# Tuning a minibinder against a Deinococcus NUDIX hydrolase

Target, a NUDIX hydrolase from Deinococcus: MPLSRVIPLKRAAHVYLVQDGHLLLVTERMDDGSIFWGLPGGKARDGESLADAAVRQVKEETGLEMFDLEFISLLEGEMLSMTKHAHYANFARFTGKFRGELQPNDPEVLSAEWIPFDQVMQLVRFGPPPEFEERNPLIWVPTQDFLAGNPKAYYPI

Starting binder: MSDEDKEELLEALKELLKRKKESFANMLEIFRELSGPSSRGDQRIDILDRMSRNIEEVEKAIEELQ

Folding the sequences together gives this model.
């Protein structure tokens, strides 16, 4: 019996925006009512570059205008979503300059907040279920490496 | 391994190869768009080299099944 191995490509861009030892995070409410903490960003549109997706998503989710982007990391490989559906990830992480005031304007974003570096990992690791982290062991390592000042350019999964 | 099992594995490897080539193309586009001198060139060369080696590994696996 042949099995279909079509694994959808998921392209996404997220950002590390930094101010005075704080990292910008956004929150959203999960279906079960809990609060998820994550990086600003999300899925790229068809035909949209990952750099353009980062700028658009940051503006939508935080109100900030990003410019002078710098590439930090690519996460590449098969990952499971929180609903256990497989996808082939192409997740880019950027940093850059920004201007403006925090004005979240995305109905799915509850807040955008500057979080001290030493509190970030506690917040982002709380959201996903343990089996998600076991299946995706590198999901938070790029952020941990970034906060420690030593991000790698490539995280194959 | 049965012929059906081999065909399924070959199809899966061809799909994986397609995804890795798409990832490589995306990375080239990122570097073209962000062509400023702020990053170390060694890191950009290293990631492209590693991605190329991963593609070659899949190509070799496909070749061995045929």
């Amino acid at each position: 019996m042949p099995l279909s191995r079509v694994i959808p490509l998921k392209r996404a861009a997220h950002v590390y925006l930094v101010q005075d030892g704080h990292l910008l995070l956004v929150t959203e409410r999960m279906d079960d009512g809990s609060i998820f903490w994550g990086l600003p960003g999300g899925k790229a549109r068809d035909g949209e570059s990952l750099a353009d997706a980062a700028v658009r998503q940051v503006k939508e989710e935080t109100g900030l205008e990003m410019f002078d982007l710098e590439f930090i990391s690519l996460l590449e490989g098969e990952m499971l979503s929180m609903t256990k559906h497989a996808h082939y990830a192409n997740f880019a992480r950027f940093t850059g300059k920004f201007r403006g005031e925090l004005q979240p304007n995305d109905p799915e974003v509850l807040s955008a907040e500057w979080i001290p570096f030493d509190q970030v990992m506690q917040l982002v690791r709380f959201g996903p279920p343990p089996e998600f982290e076991e299946r995706n062991p590198l999901i938070w390592v790029p952020t941990q490496d970034f906060l420690a000042g030593n991000p790698k350019a490539y995280y194959p999964i | 391994m049965s012929d059906e099992d081999k065909e399924e594995l070959l199809e899966a490897l061809k799909e994986l190869l397609k995804r890795k080539k798409e990832s490589f193309a995306n990375m080239l586009e990122i570097f073209r768009e962000l062509s400023g001198p702020s990053s170390r060139g060694d890191q950009r060369i290293d990631i492209l080299d590693r991605m190329s080696r991963n593609i070659e590994e899949v190509e070799k696996a496909i070749e061995e099944l045929q």

All structures and outcomes here are computed predictions, unverified by experiment.

## 1. E4M

Problem: True or false: with E4M, the binder is predicted to bind less well than the parent sequence (the best design so far).

Solution: False; predicted binding is about the same. Neither glutamate nor methionine at this spot in the binder's first helix makes steady contact with the target. The mutation is not kept.

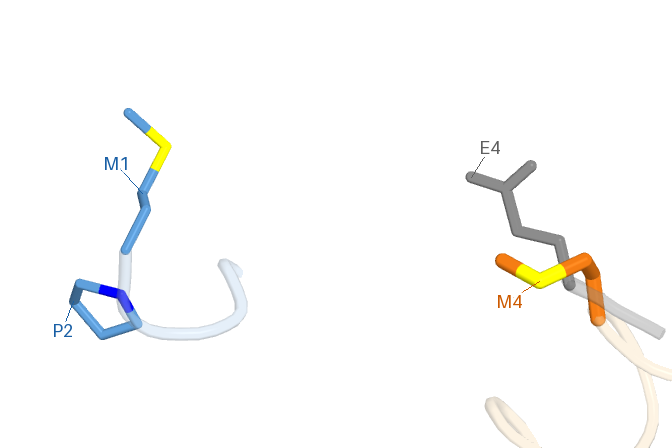
E4M near target M1 and P2, with the old side chain gray, the new one orange and target residues blue. These views use one predicted model apiece and draw its polar contacts as dashes; the description keeps to bonds found in a majority of the models.

## 2. E8A

Problem: Is the E8A variant predicted to be worse at binding?

Solution: No, it is roughly equivalent. E8, also in the first helix, only grazes target L3, and alanine only grazes target P2, so little seems to be at stake. The parent sequence stays.

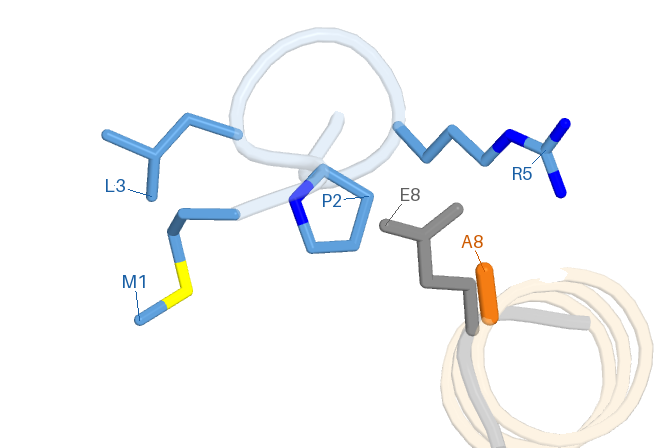
E8A with target M1, P2, L3 and R5.

## 3. E33Q

Problem: Is it true that E33Q would leave predicted binding unaffected?

Solution: No, it would rise. E33, late in the first helix, hydrogen-bonds to target S49 but sits close to the negative charge of target D52. Glutamine, similar in shape but neutral, bonds to both. A repulsion has probably become an attraction. This variant becomes the parent sequence.

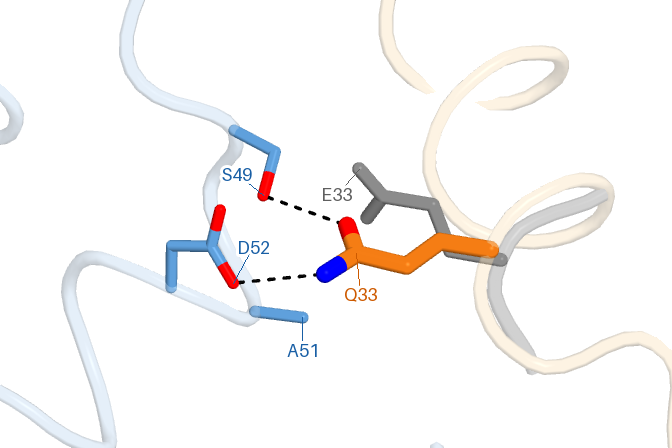
E33Q with target S49, A51 and D52.

## 4. R19F, E29D, Q43N, I47L

Problem: Should I expect R19F, E29D, Q43N and I47L together to boost binding?

Solution: No, expect a decline. F19 rests against target I7, L9 and Y88 but lacks arginine's hydrogen bond to the I7 backbone. D29 loses a faint touch on target S49, L47 leaves target L74, and N43 stays against target A153. Binder S23 and N26 also lose their bonds to target N90. The missing hydrogen bonds may matter, but no single mutation can be blamed. All are discarded.

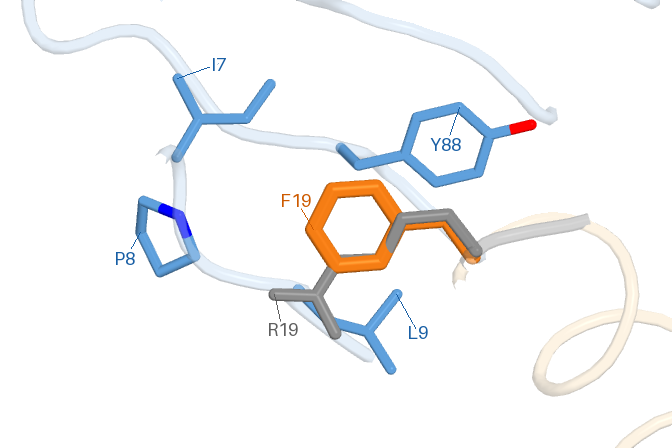
R19F with target I7, P8, L9 and Y88.

## 5. E11A, R19N, R44H, I47V

Problem: True or false: with E11A, R19N, R44H and I47V, predicted binding falls below that of the parent sequence.

Solution: False; it improves. N19 keeps the bond to the target's I7 backbone with a shorter side chain. In the second helix, H44 reaches target F71, which arginine did not, while V47 trades target F71 and L74 for A153 and keeps Y154. A11, like glutamate, hardly meets the target. The credit cannot be divided, and all four mutations join the parent sequence.

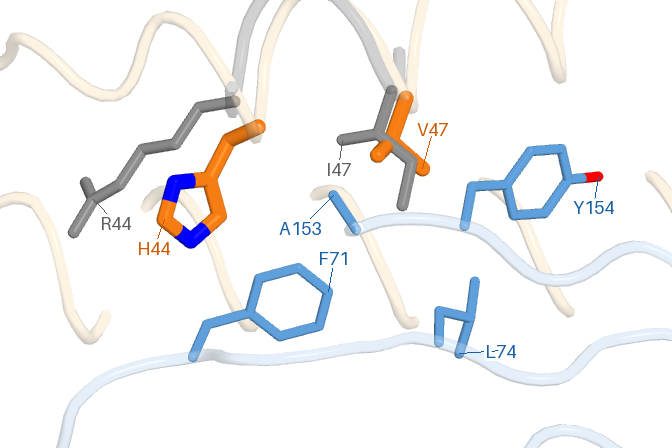
I47V and R44H with target F71, L74, A153 and Y154.

## 6. E22R

Problem: Is the E22R variant a worse binder in the prediction?

Solution: No, it is about level. Both side chains lie against target L9, probably through their carbon stems, which would explain why reversing the charge matters little. E22 is retained.

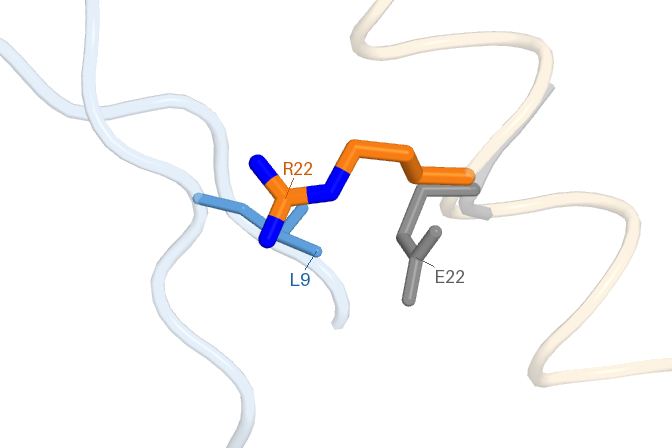
E22R with target L9.

## 7. L16V, M27W, H44F, R50K

Problem: Would L16V, M27W, H44F and R50K together leave predicted binding unaffected?

Solution: No, it would drop sharply, and no reliable complex emerges. In the parent sequence, L16 meets target Y88, M27 meets target F71 and L74, H44 meets F71, and R50 meets target Y154. Tryptophan may crowd the central position 27, but that is only a guess. The set is dropped.

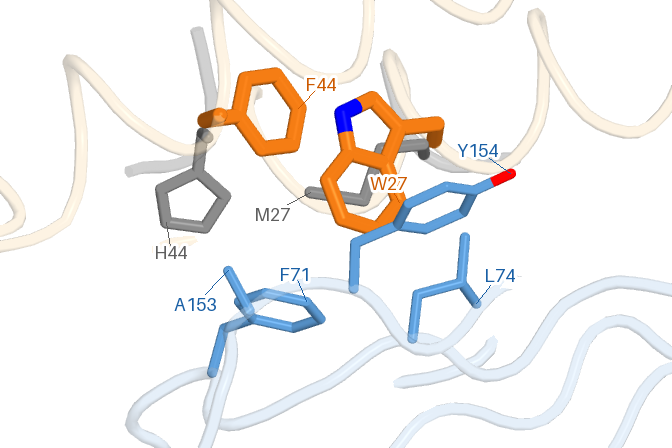
M27W and H44F with target F71, L74, A153 and Y154.

## 8. L16W

Problem: Should I expect L16W to boost binding?

Solution: No, a decline is predicted. Tryptophan keeps leucine's contact with target Y88 and adds target E78, while binder I30 slips off target F71 and V47 off target Y154. The larger ring may shift the binder's seating. L16 stays.

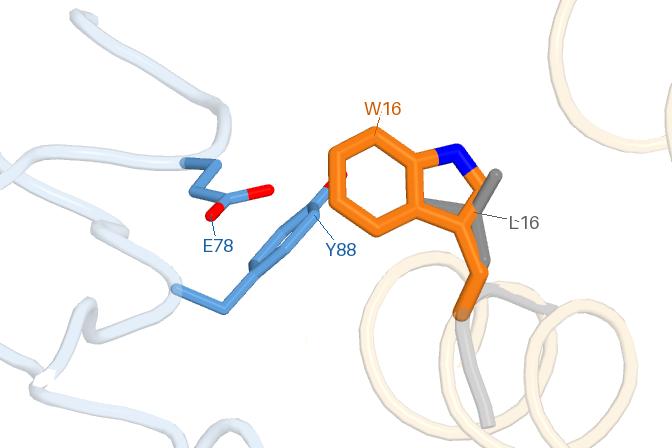
L16W with target E78 and Y88.

## 9. L34F

Problem: True or false: with L34F, the binder is predicted to hold the target less well.

Solution: True. L34, toward the end of the first helix, fits against target L69, F71 and F94. Phenylalanine adds target A51 and E70, but binder Q33 loses its bonds to target S49 and D52, and I30 leaves F94. The extra bulk seems to displace useful neighbors, so leucine remains.

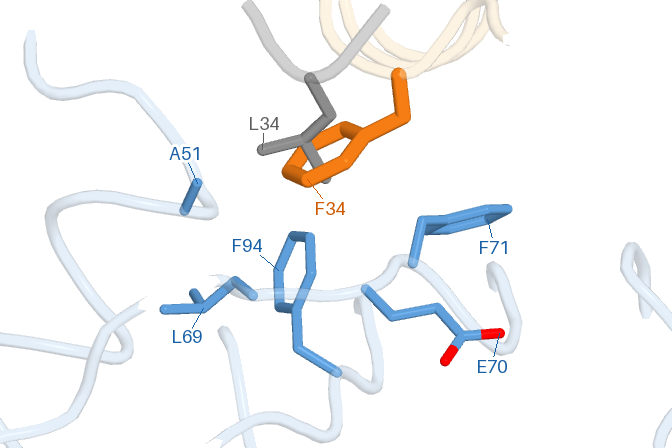
L34F with target A51, L69, E70, F71 and F94.

## 10. N19L, E22L, I30T, H44Y

Problem: Is the variant with N19L, E22L, I30T and H44Y predicted to bind worse?

Solution: No, it is comparable. L19 gives up the backbone bond but lies against target I7, L9 and Y88. L22 and Y44 keep their target partners, L9 and F71. The smaller T30 holds target F94 while losing L50 and F71. Gains and losses may cancel, and the parent sequence stands.

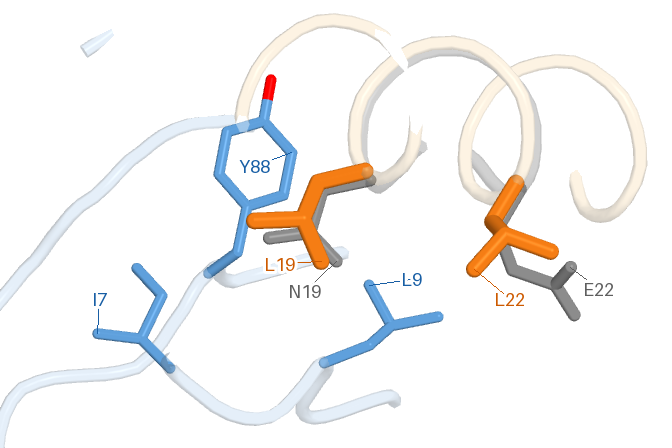
N19L and E22L with target I7, L9 and Y88.

## 11. Q33W

Problem: Is it true that Q33W would make no difference to predicted binding?

Solution: No, it would fall steeply. Tryptophan leans on target A51 and forfeits glutamine's hydrogen bonds to target S49 and D52. This polar patch appears to need a bonding partner more than a large ring. Q33 is kept.

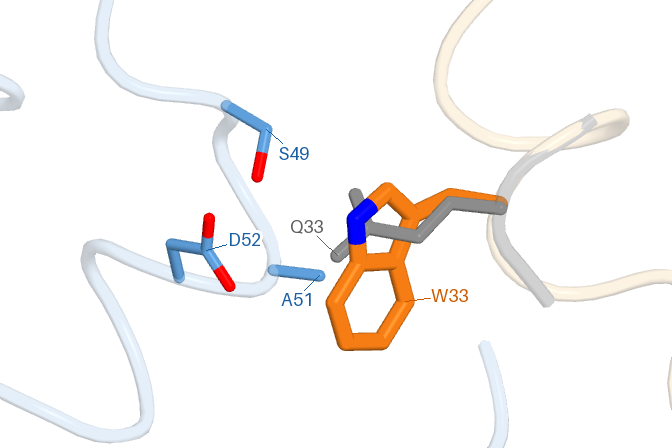
Q33W with target S49, A51 and D52.

## 12. N54Q

Problem: Should I expect a boost in binding from N54Q?

Solution: No, expect little change. In the parent sequence, N54 of the second helix only brushes target Y154. The longer glutamine rests on it and forms a hydrogen bond, perhaps too exposed to water to add much. It is not adopted.

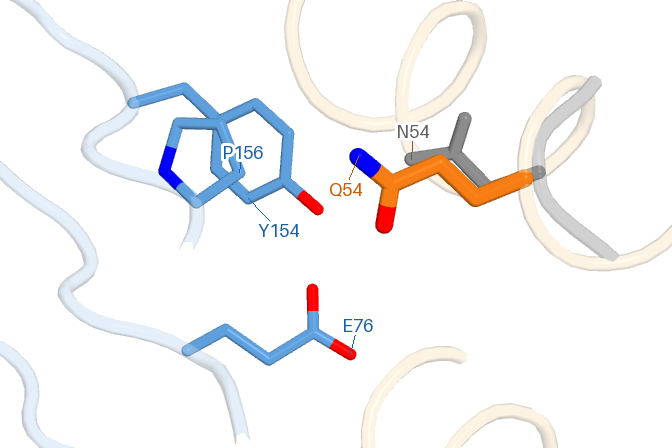
N54Q with target E76, Y154 and P156.

## 13. M51D

Problem: True or false: M51D weakens predicted binding.

Solution: True, and by a lot. From the second helix, M51 covers target L74 and Y154. Aspartate loses both and brings a negative charge near target E76, so lost hydrophobic contact and repulsion probably compound each other. M51 stays.

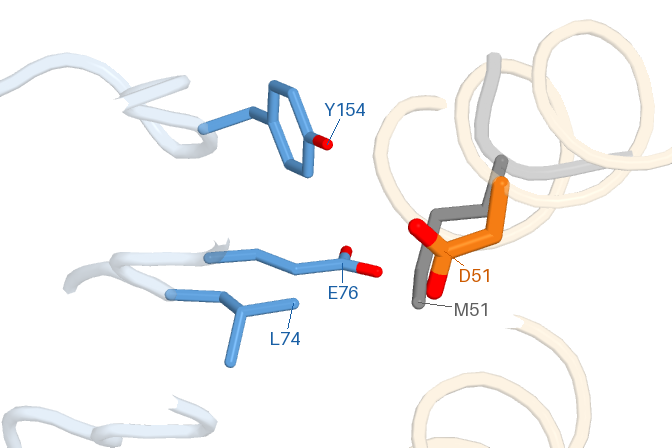
M51D with target L74, E76 and Y154.

## 14. L16M, S23P, I30R, V47I

Problem: Is the variant with L16M, S23P, I30R and V47I expected to be worse at binding?

Solution: Yes, far worse, with no trustworthy placement on the target. Proline could distort the first helix and cannot make the bond from S23 to target N90. Arginine puts a charge where I30 met the hydrophobic target residues L50, F71 and F94. Either is a plausible cause, though the milder mutations cannot be cleared. None is kept.

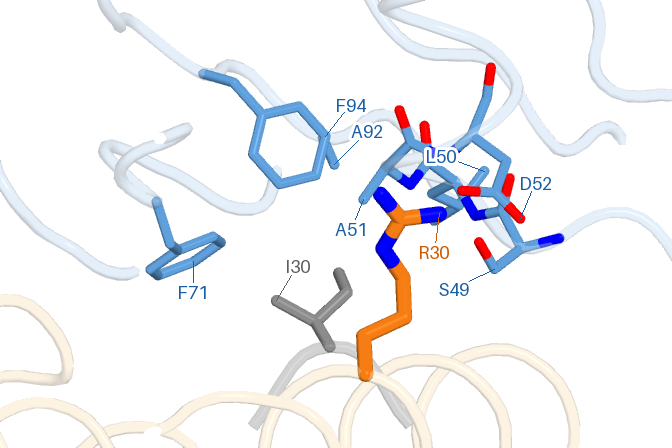
I30R, overlaid on the parent sequence's pose, with target S49, L50, A51, D52, F71, A92 and F94.

## 15. K20H

Problem: Would predicted binding be unaffected by K20H?

Solution: No, it would drop greatly. Histidine keeps lysine's hydrogen bond to target Y88 and also presses against that ring, but binder S23, I30 and M51 lose contact with target E76, F71 and Y154, respectively. Losing a positive charge near E76 may contribute, though the contacts do not fully explain so large a fall. K20 remains.

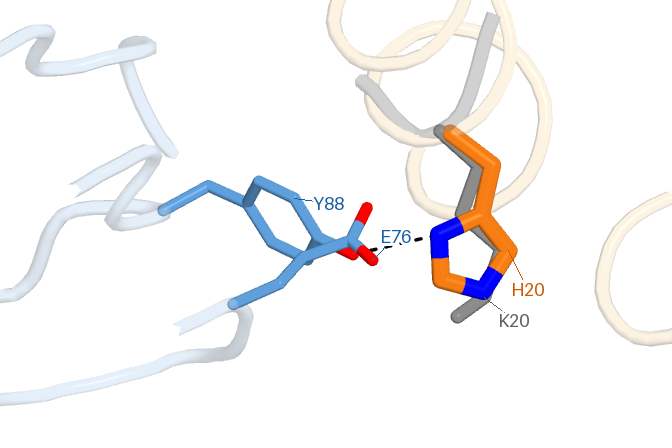
K20H with target E76 and Y88.

## 16. L16W, N26S, Q43M, M51Y

Problem: Should I expect L16W, N26S, Q43M and M51Y together to improve binding?

Solution: No, expect a severe decline, with no dependable bound structure. L16W was already unfavorable alone, and tyrosine may not fit where M51 meets target L74 and Y154. The effects of changing N26, bonded to target N90, and Q43, grazing target A153, cannot be separated out. The parent sequence is unchanged.

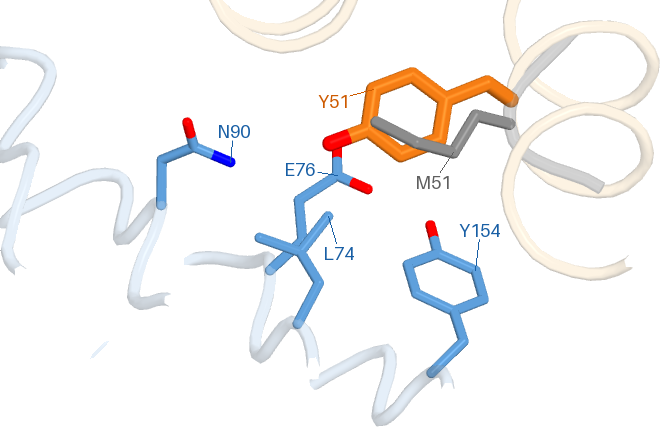
M51Y, overlaid on the parent sequence's pose, with target L74, E76, N90 and Y154.

## 17. N19Y

Problem: True or false: with N19Y, the modelled binder no longer binds as well as the parent sequence.

Solution: True, it binds much less well. Y19 keeps the bond to the target's I7 backbone and the contact with Y88, and also rests on I7. Farther away, binder I30 and H44 leave target F71. The local contacts do not explain the decline, though an aromatic ring may be awkward here, as F19 also appeared in a poorer variant. N19 stays.

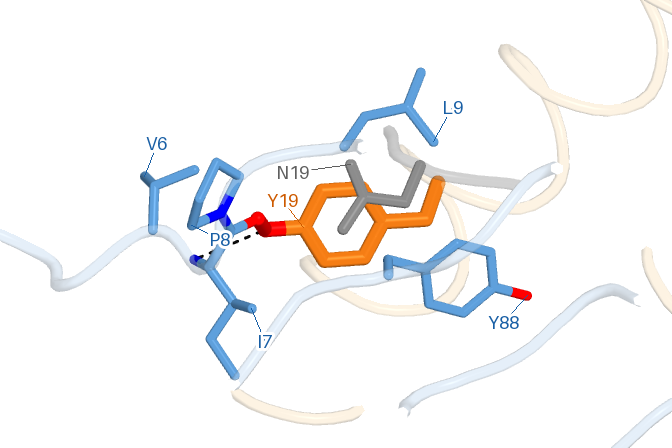
N19Y with target V6, I7, P8, L9 and Y88.

## 18. E15Q, N26E, Q33F, Q43E

Problem: Is the variant with E15Q, N26E, Q33F and Q43E predicted to be a worse binder?

Solution: Yes, it is worse. E26 keeps the bond to target N90, adding a salt bridge to target R11 and a bond to the target's L50 backbone. F33, however, has no steady contact, while Q15 and E43 remain marginal. Given Q33W, losing the bonds to target S49 and D52 is the likeliest cost. The set is not kept.

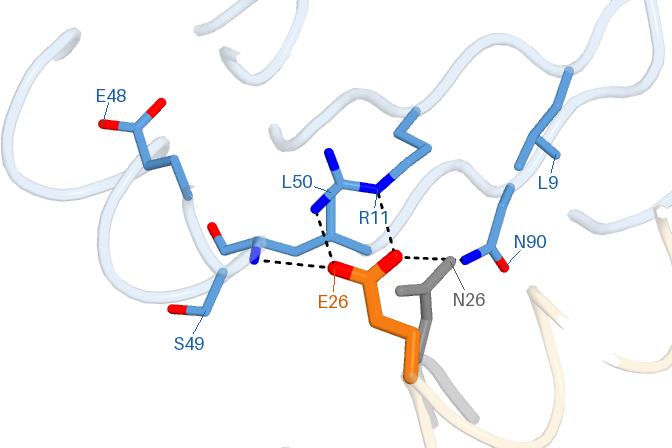
N26E with target L9, R11, E48, S49, L50 and N90.

## 19. N26S

Problem: Is it true that N26S alone would leave predicted binding unaffected?

Solution: No, it would rise. Midway along the first helix, serine keeps asparagine's hydrogen bond to target N90 and adds one to target R11. Binder K20, S23 and E29 gain packing against target Y88, N90 and S49, respectively, suggesting that the smaller residue lets the helix settle closer. The failure of variant 16 therefore probably arose from its other mutations. N26S is carried forward.

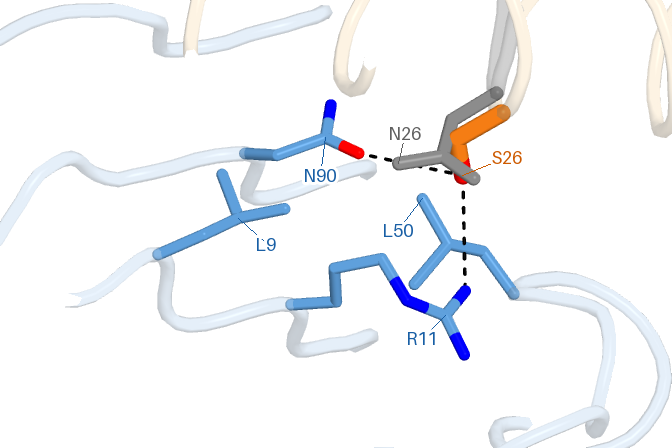
N26S with target L9, R11, L50 and N90.

## What the predictions favor

The best design carries E11A, R19N, N26S, E33Q, R44H and I47V. It has a confidently modelled interface and is predicted to bind far better than the starting binder.

Final binder: MSDEDKEELLAALKELLKNKKESFASMLEIFRQLSGPSSRGDQHIDVLDRMSRNIEEVEKAIEELQ

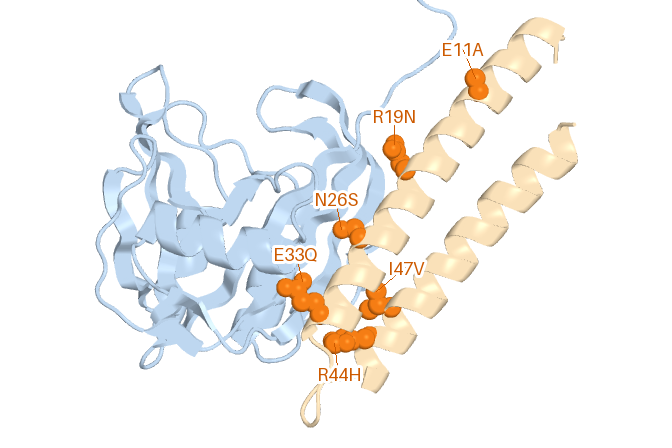
The final complex, with the target pale blue, the binder pale orange and side chains that differ from the start as orange spheres.

The predictions favor medium-sized hydrophobic side chains over the target's nonpolar surface: binder M27 on F71 and L74, I30 on L50 and F94, L34 on L69 and F94, M51 on L74 and Y154, and L16 on Y88. H44 and V47 fit alongside, though their individual value is unproven.

At the polar sites, they favor neutral hydrogen-bonding residues: binder Q33 for target S49 and D52, S26 for R11 and N90, and S23 for E76 and N90. Lysine is preferred to histidine at binder position 20, and asparagine suits position 19, although leucine was tolerated there within a group of mutations. Binder positions 4, 8, 22 and 54 tolerated the changes tried.

The predictions argue against acidic residues at binder positions 33 and 51, near target D52 and E76, and against large rings at 16, 19, 33 and 34, even when those rings add contacts.